# Reshaping a minibinder against 7,8-dihydroneopterin aldolase

Let us begin with a leucine. It sat at the end of a short helix in our target, 7,8-dihydroneopterin aldolase from Sphingobacteriaceae, with a methionine beside it and tyrosines nearby. Facing it was an 82-residue minibinder.

Here is the target: MEQYKRKIALTNARFYAYHGYYPEEQMLGNEFFLDIICFVSNPTLNTDDNLVKTINYEELYRIAKEEMAQPKKLLETVVDNILNSIKVNFHEVNEIEVSLRKSNPPFGGDAATAEVSLYWQSGT

And here is the starting binder: SEEEMLERIEELMQEMMKEVEEAGLSPEDARELYRIFAGHIANLEKYIKEQGLSEEEFEEFFELVKERMRELLEAAKEREQQ

Structure prediction before any mutation:
């Protein structure tokens, strides 16, 4: 049986933001990179080259931008909020993965890249 | 005092805005730096008003913020020279 799954993704979206548990992080900010990956099972093929008939990755970016502008102490909170917003706004999506990476070499020996991600899929 | 700390923060922002203007960056890069610097200022002011800082704590955070602002400005200048 033939099955189709379409991936629509926003990858490596860069933000300068103030998420962080420690005061210095909240004050100085860090560079973040965000991946949003969506899958649609059995999508409509032959969209007649019409943007209205596909998921618009500019809307994914808008959701991301809005959440990244609201500082949170935990990166998990940011990721959870983004994923939930996508889930409630795009009912056709069957799987979502959101990954947030903090790229911060300059602070106090905490040079490592930190990553938080969350994966969701609808019931089988 | 809180009033003196807030005055120094205002002066820092004015100084940095002038340096961004003098750097001759593209409007897009300048706008991004203004947004980031405004964030730095707002967060530091919030900390002062909500947590209260000793003079020593303020000096530490103030110098860290100033250093970060200058690092970001220099990075933007370097990108545009390439």
């Amino acid at each position: 049986m033939e099955q189709y799954k379409r991936k629509i993704a926003l990858t490596n979206a860069r933000f300068y933001a103030y998420h962080g548990y420690y005061p210095e992080e909240q004050m100085l900010g860090n560079e973040f990179f965000l991946d949003i990956i969506c899958f649609v099972s059995n999508p409509t093929l032959n969209t007649d080259d019409n943007l209205v008939k596909t998921i618009n990755y500019e809307e994914l970016y808008r959701i991301a931008k809005e959440e990244m502008a609201q500082p949170k102490k935990l990166l998990e909170t940011v990721v959870d909020n983004i994923l939930n917003s996508i889930k409630v706004n795009f009912h056709e999506v069957n799987e979502i993965e959101v990954s947030l990476r903090k790229s911060n070499p300059p602070f106090g020996g905490d040079a490592a890249t930190a990553e938080v991600s969350l994966y969701w899929q609808s019931g089988t | 005092s809180e009033e003196e700390m807030l005055e120094r923060i205002e002066e820092l922002m004015q100084e940095m805005m002038k340096e961004v203007e003098e750097a001759g960056l593209s409007p897009e890069d300048a706008r991004e730096l203004y947004r980031i610097f405004a964030g730095h200022i707002a967060n530091l002011e919030k900390y002062i008003k909500e947590q209260g800082l000793s003079e020593e704590e303020f000096e530490e955070f103030f110098e860290l913020v100033k250093e970060r602002m200058r690092e970001l400005l220099e990075a933007a200048k370097e990108r545009e020279q390439q």

That leucine was the target's Leu28, and the binder's second and third helices met around it, reaching to Met27 on one side and Tyr16 and Tyr18 on the other. Each variant was built on the best design so far, which we will call the template. Every structure and binding effect here was predicted by computer, not measured at the bench.

## p.Glu56Ala

When we introduced p.Glu56Ala, what we saw was steady predicted binding. Neither glutamate nor alanine at this third-helix position made lasting contact with the target, which probably explains the indifference. The template stayed.

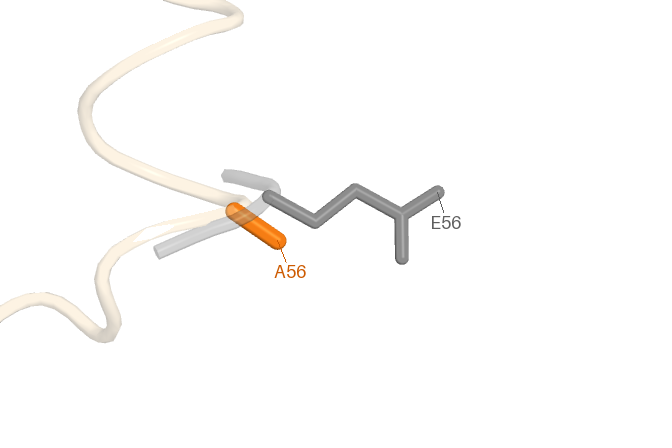
The p.Glu56Ala site, with no target residue near enough to draw; in these close-ups the old side chain is gray, the new one orange and target residues blue. Throughout, dashed lines are the polar contacts of just the one model drawn; the text counts only contacts that most of the models share.

## p.His40Trp + p.Tyr47Ile

Next, p.His40Trp + p.Tyr47Ile: a far worse predicted binder. On the second helix, His40 had rested against the target's Tyr18 and Leu28, and Tyr47 against its Pro23 and Met27. The variant could not be placed reliably, so we could blame neither the bulky tryptophan nor the lost tyrosine ring alone.

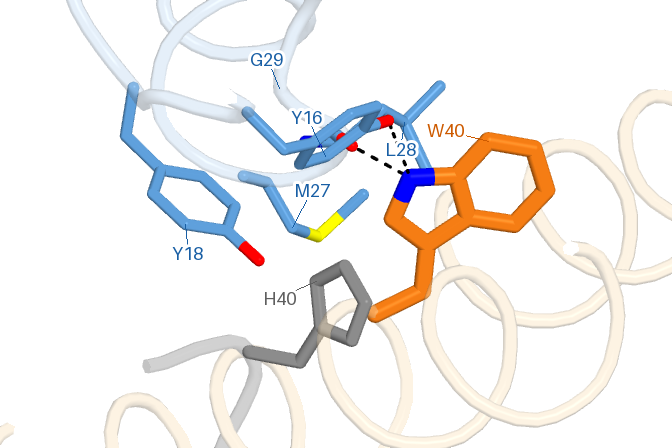
The p.His40Trp substitution near the target's Tyr16, Tyr18 and Leu28.

## p.Arg68Gln

In the p.Arg68Gln variant, the predicted bond with the target was weaker than in the template. From the third helix, Arg68 had leaned on Leu28 and hydrogen-bonded to the target's Tyr16 and the backbone of Leu28 and Gly29. Glutamine kept only the Tyr16 bond, and new polar contacts elsewhere apparently could not compensate.

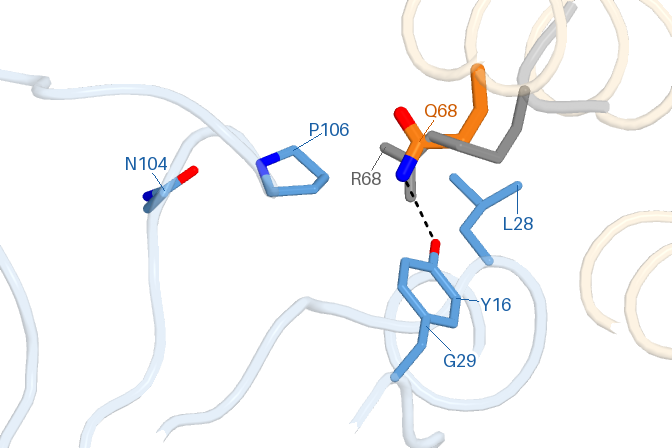
The p.Arg68Gln substitution with the target's Tyr16, Leu28 and Gly29.

## p.Gly39Leu

When p.Gly39Leu was modeled, the complex was greatly destabilized. Gly39, on the second helix, had only grazed the target's Tyr18. Leucine's branched side chain may have been awkward there, but without a dependable model of the complex, that remained a guess.

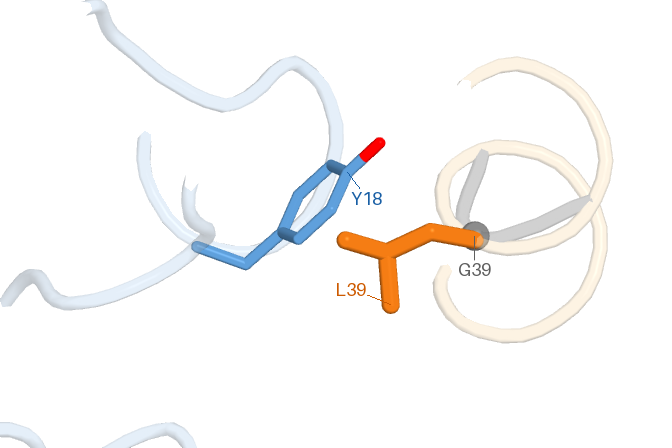
The p.Gly39Leu variant laid onto the earlier design's pose, beside the target's Tyr18.

## p.His40Ile

With p.His40Ile in place, the binder was predicted to outperform the template. Isoleucine kept histidine's contacts with the target's Tyr18 and Leu28 but gave up its hydrogen bond to the Leu28 backbone, a bond that the binder's Arg68 also lost. Meanwhile, the binder's Asn43 gained a bond to the Met27 backbone, and its Glu32 a salt bridge to the target's Arg14. A compact hydrophobic side chain plausibly suited these greasy neighbors better. This became the template.

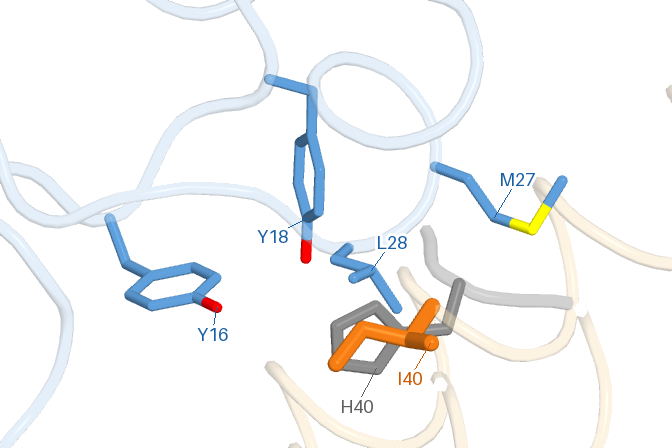
The p.His40Ile substitution with the target's Tyr18 and Leu28.

## p.Arg68Met

For the p.Arg68Met variant, the predicted strength of binding shrank. Methionine touched the target's Leu28 and Pro106 but could not reproduce arginine's hydrogen bonds to Tyr16 and Gly29, and the binder's Leu64 slipped off Leu28. Hydrophobic contact alone seemed insufficient here.

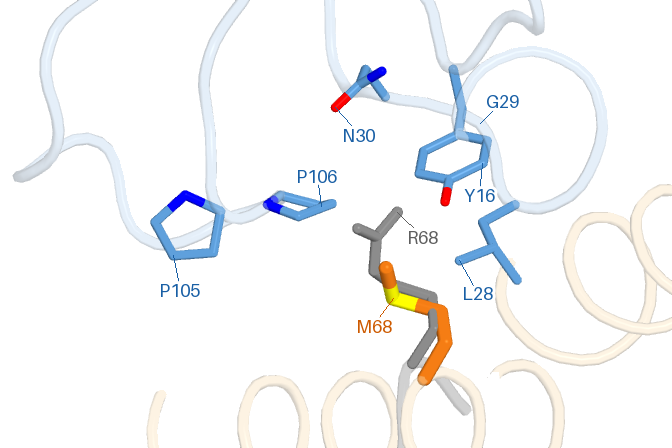
The p.Arg68Met substitution with the target's Tyr16, Leu28, Gly29 and Pro106.

## p.Arg68His

When we introduced p.Arg68His, predicted binding held about level. Histidine lay against Leu28, bonded to the target's Tyr16, and reached the backbone at Leu28 instead of Gly29, although the binder's Leu64 again lost contact. That combination of packing and hydrogen bonding, more than a full positive charge, appeared to matter. Arginine stayed in the template.

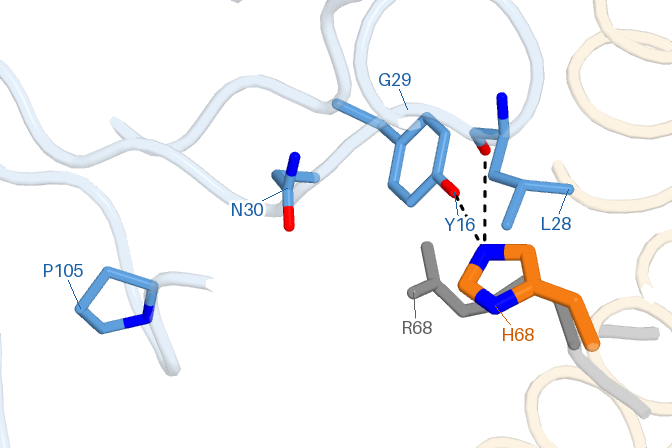
The p.Arg68His substitution with the target's Tyr16, Leu28 and Gly29.

## p.Ile40Leu + p.Asn43Ile

Then p.Ile40Leu + p.Asn43Ile: a much worse binder by prediction. Leucine retained the contacts with the target's Tyr18 and Leu28. Isoleucine at 43 touched Tyr18 and Met27 but forfeited asparagine's bonds to the Gln26 and Met27 backbone. The binder's Ile36, Leu44 and Tyr47 also lost contacts, suggesting a shifted second helix, for which either substitution could have been responsible.

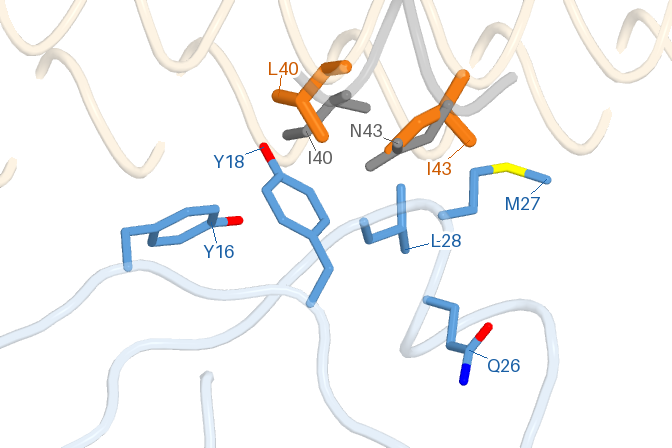
The p.Ile40Leu + p.Asn43Ile substitutions with the target's Tyr18, Gln26, Met27 and Leu28.

## p.Tyr47Val + p.Arg68Val

In the p.Tyr47Val + p.Arg68Val variant, the computed bond with the target was far weaker than in the template. Val47 reached the target's Met27 but no longer Pro23, while Val68 touched Leu28 without arginine's hydrogen bonds. The binder's Arg79 also approached the like-charged target Arg14. Any of these could have contributed.

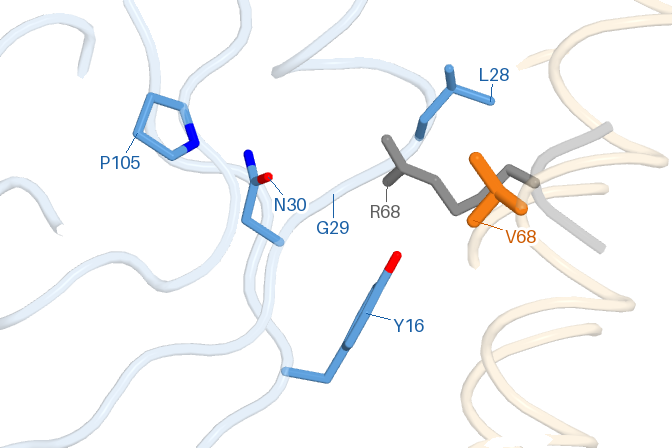
The p.Arg68Val substitution with the target's Tyr16, Leu28 and Gly29.

## p.Leu72Trp

When p.Leu72Trp was modeled, the complex was destabilized. Leu72, on the third helix, had simply rested on the target's Tyr16. Tryptophan added contact with Pro105 and Pro106 and hydrogen-bonded to Tyr16, but the binder's Arg68 lost its own bond to that tyrosine. The larger ring seemingly gained its contacts at a neighbor's expense.

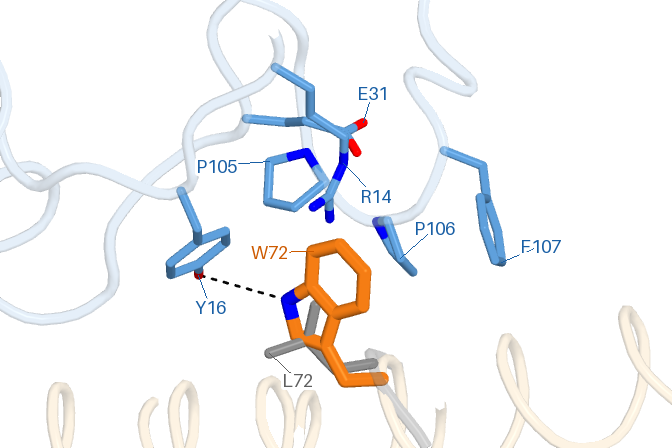
The p.Leu72Trp substitution with the target's Tyr16, Pro105 and Pro106.

## p.Leu72Glu

With p.Leu72Glu in place, the binder was predicted to fall far short of the template. No trustworthy arrangement of the complex emerged. Replacing leucine's contact with the target's Tyr16 ring by a carboxylate, which is costly to strip of water, was a likely cause.

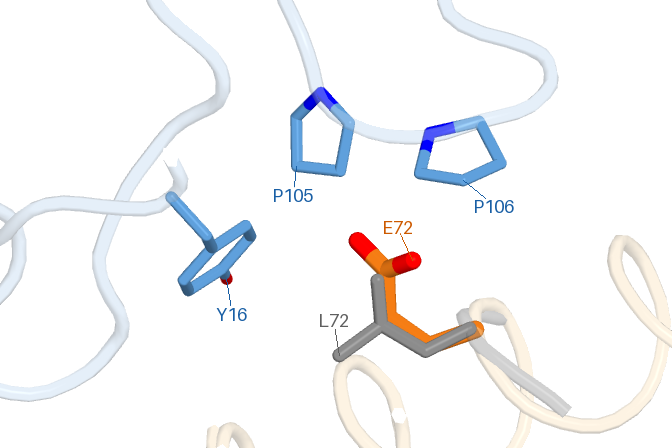
The p.Leu72Glu variant laid onto the earlier design's pose, near the target's Tyr16, Pro105 and Pro106.

## p.Val65Leu + p.Leu72Lys

For the p.Val65Leu + p.Leu72Lys variant, the expected strength of binding shrank sharply. On the third helix, Val65 had nestled against the target's Met27 and Leu28, whereas leucine merely brushed Leu28. Lysine kept contact with Tyr16 and added a salt bridge to the target's Glu31, which did not rescue the pair.

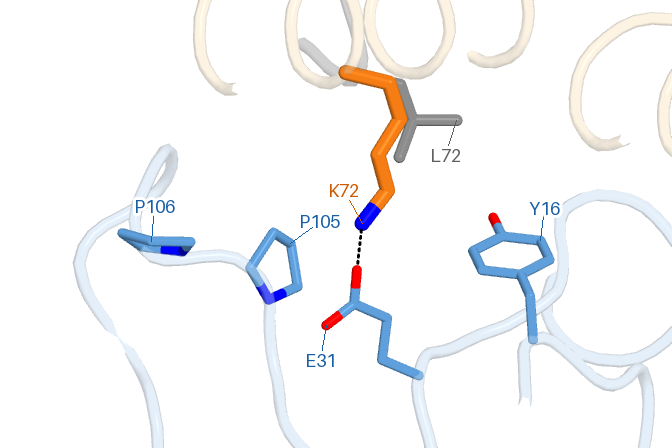
The p.Leu72Lys substitution with the target's Tyr16 and Glu31.

## p.Glu32Asp

When we introduced p.Glu32Asp, what we saw was essentially unchanged predicted binding. The shorter aspartate, on the second helix, lost glutamate's salt bridge to the target's Arg14, implying that this bridge contributed little. The template kept glutamate.

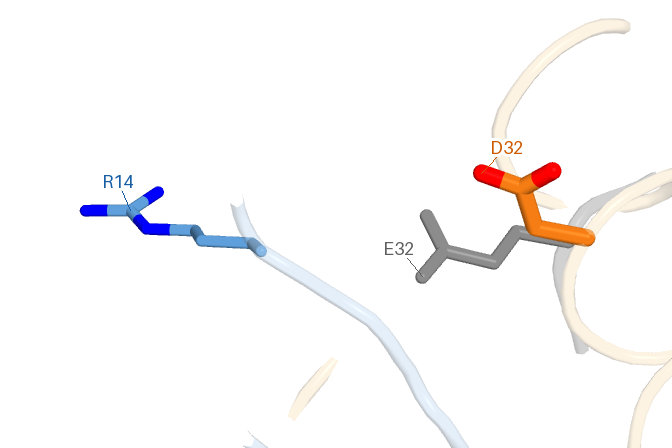
The p.Glu32Asp substitution with the target's Arg14.

## p.Leu64Met + p.Arg68Leu

Now p.Leu64Met + p.Arg68Leu: a far worse binder in the model. Met64 preserved leucine's contact with the target's Leu28. Leu68 touched Leu28 and Pro106 without hydrogen bonding, and the binder's Tyr47 left Pro23. This echoed p.Arg68Met, although the two substitutions' shares could not be separated.

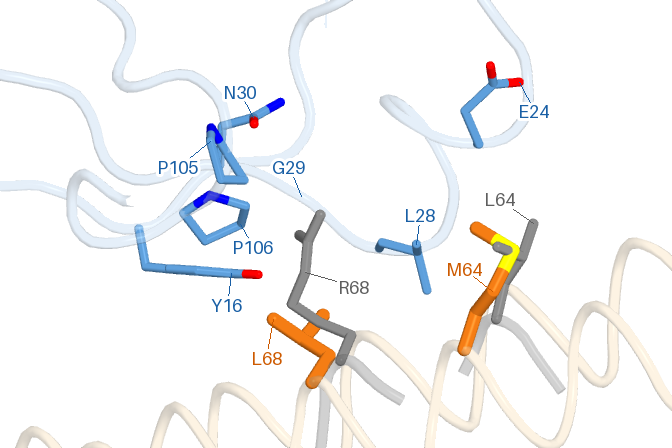
The p.Leu64Met + p.Arg68Leu substitutions with the target's Tyr16, Leu28, Gly29 and Pro106.

## p.Asn43Val + p.Val65Asn

In the p.Asn43Val + p.Val65Asn variant, the predicted bond with the target was much weaker than in the template. No convincing bound structure was found. The pair removed the binder amide that bonded to the Gln26 and Met27 backbone, and put an amide where valine had met the target's hydrophobic Met27 and Leu28.

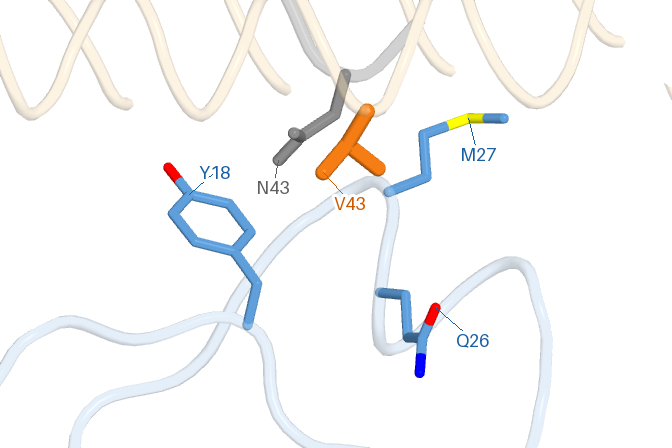
The p.Asn43Val substitution near the target's Tyr18, Gln26 and Met27.

## p.Asn43Val

When p.Asn43Val was modeled alone, the complex was destabilized. Valine touched the target's Tyr18, Gln26 and Met27, but lacked asparagine's backbone hydrogen bonds, probably the source of the loss. The drop was milder than with the preceding pair, suggesting that p.Val65Asn had added harm there.

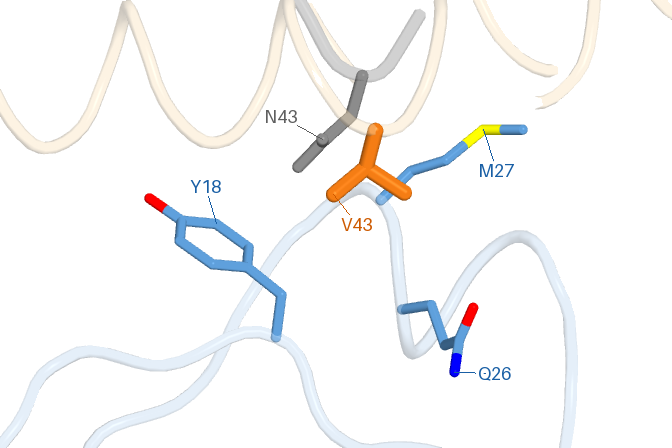
The lone p.Asn43Val substitution with the target's Tyr18, Gln26 and Met27.

## p.Phe61Val

With p.Phe61Val in place, the binder was predicted to underperform the template by a wide margin. From the third helix, Phe61 had covered the target's Glu24 and Met27, whereas valine hardly reached Met27. The binder's Asn43 lost its Met27 backbone bond and Leu64 its Leu28 contact, as though the ring had supported its surroundings.

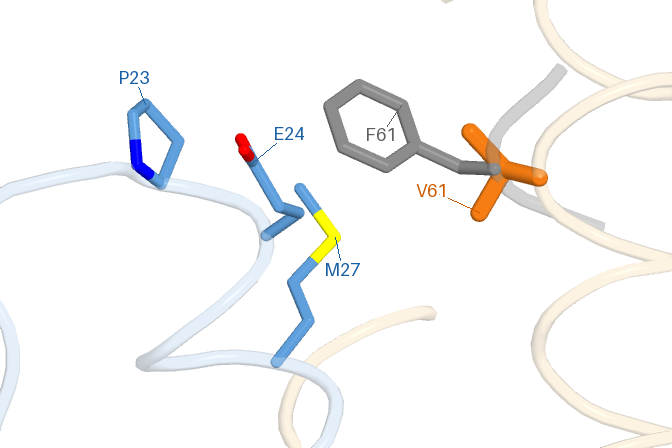
The p.Phe61Val substitution with the target's Pro23, Glu24 and Met27.

## p.Gly39Gln + p.Glu71Gln

For the p.Gly39Gln + p.Glu71Gln variant, the predicted strength of binding grew. Gln39 settled against the target's Tyr18, which glycine had only grazed, although the binder's Ile36 lost its backbone bond to that tyrosine. On the third helix, Glu71 had skimmed the target's Pro106, and Gln71 made no lasting contact. Glutamine's flexible, polar-tipped chain may have fitted position 39 where leucine had not, but neither substitution was tested alone. Both were carried forward.

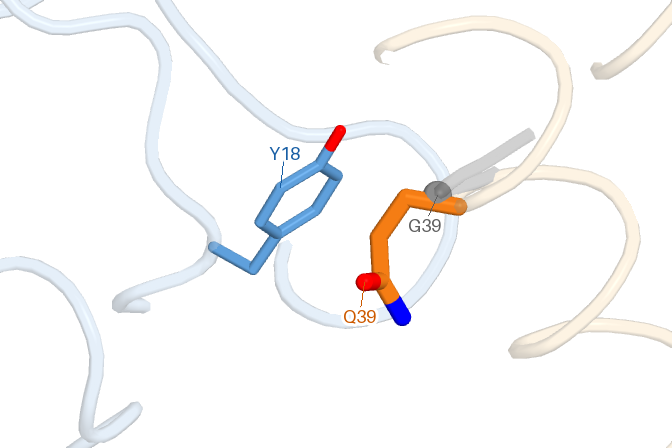
The p.Gly39Gln substitution with the target's Tyr18.

## What this target asked of a binder

The best design combined p.Gly39Gln + p.His40Ile + p.Glu71Gln. It was predicted to bind far better than the starting design, with a confidently modeled interface.

Here is its sequence: SEEEMLERIEELMQEMMKEVEEAGLSPEDARELYRIFAQIIANLEKYIKEQGLSEEEFEEFFELVKERMRQLLEAAKEREQQ

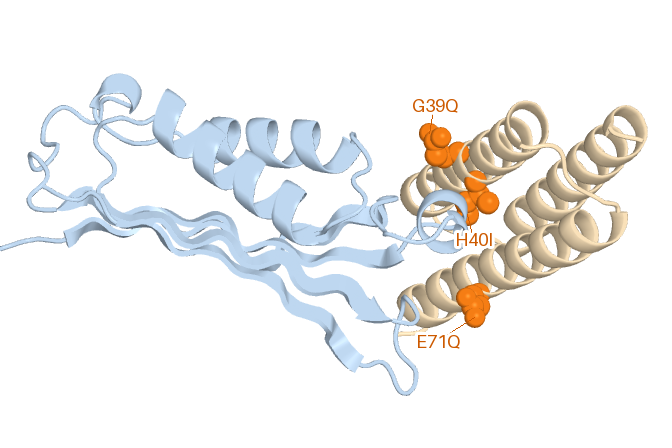
The final complex, with the target pale blue, the binder pale orange and side chains that differ from the start as orange spheres.

So what did the predictions favor? First, a hydrophobic surround for the target's Met27 and Leu28, supplied by the binder's Ile40, Leu44, Tyr47, Phe61, Leu64 and Val65. Isoleucine beat histidine at 40, and the large ring at 61 beat valine. Tyr47, Leu64 and Val65 were changed only in pairs, so their individual needs remained less certain.

Second, they favored polar side chains that reached the target's backbone: asparagine at binder position 43, and at 68 an arginine or histidine that also leaned on Leu28 and bonded to Tyr16. Third, they favored cover for the target's tyrosines, with the binder's Ile36 and Leu72 against Tyr16 and, tentatively, Gln39 against Tyr18.

Binder positions 32 and 56 tolerated the changes tried. The predictions argued against purely hydrophobic residues at 43 or 68, leucine at 39, a small side chain at 61, and tryptophan or glutamate at 72, where a moderately sized hydrophobic side chain served best.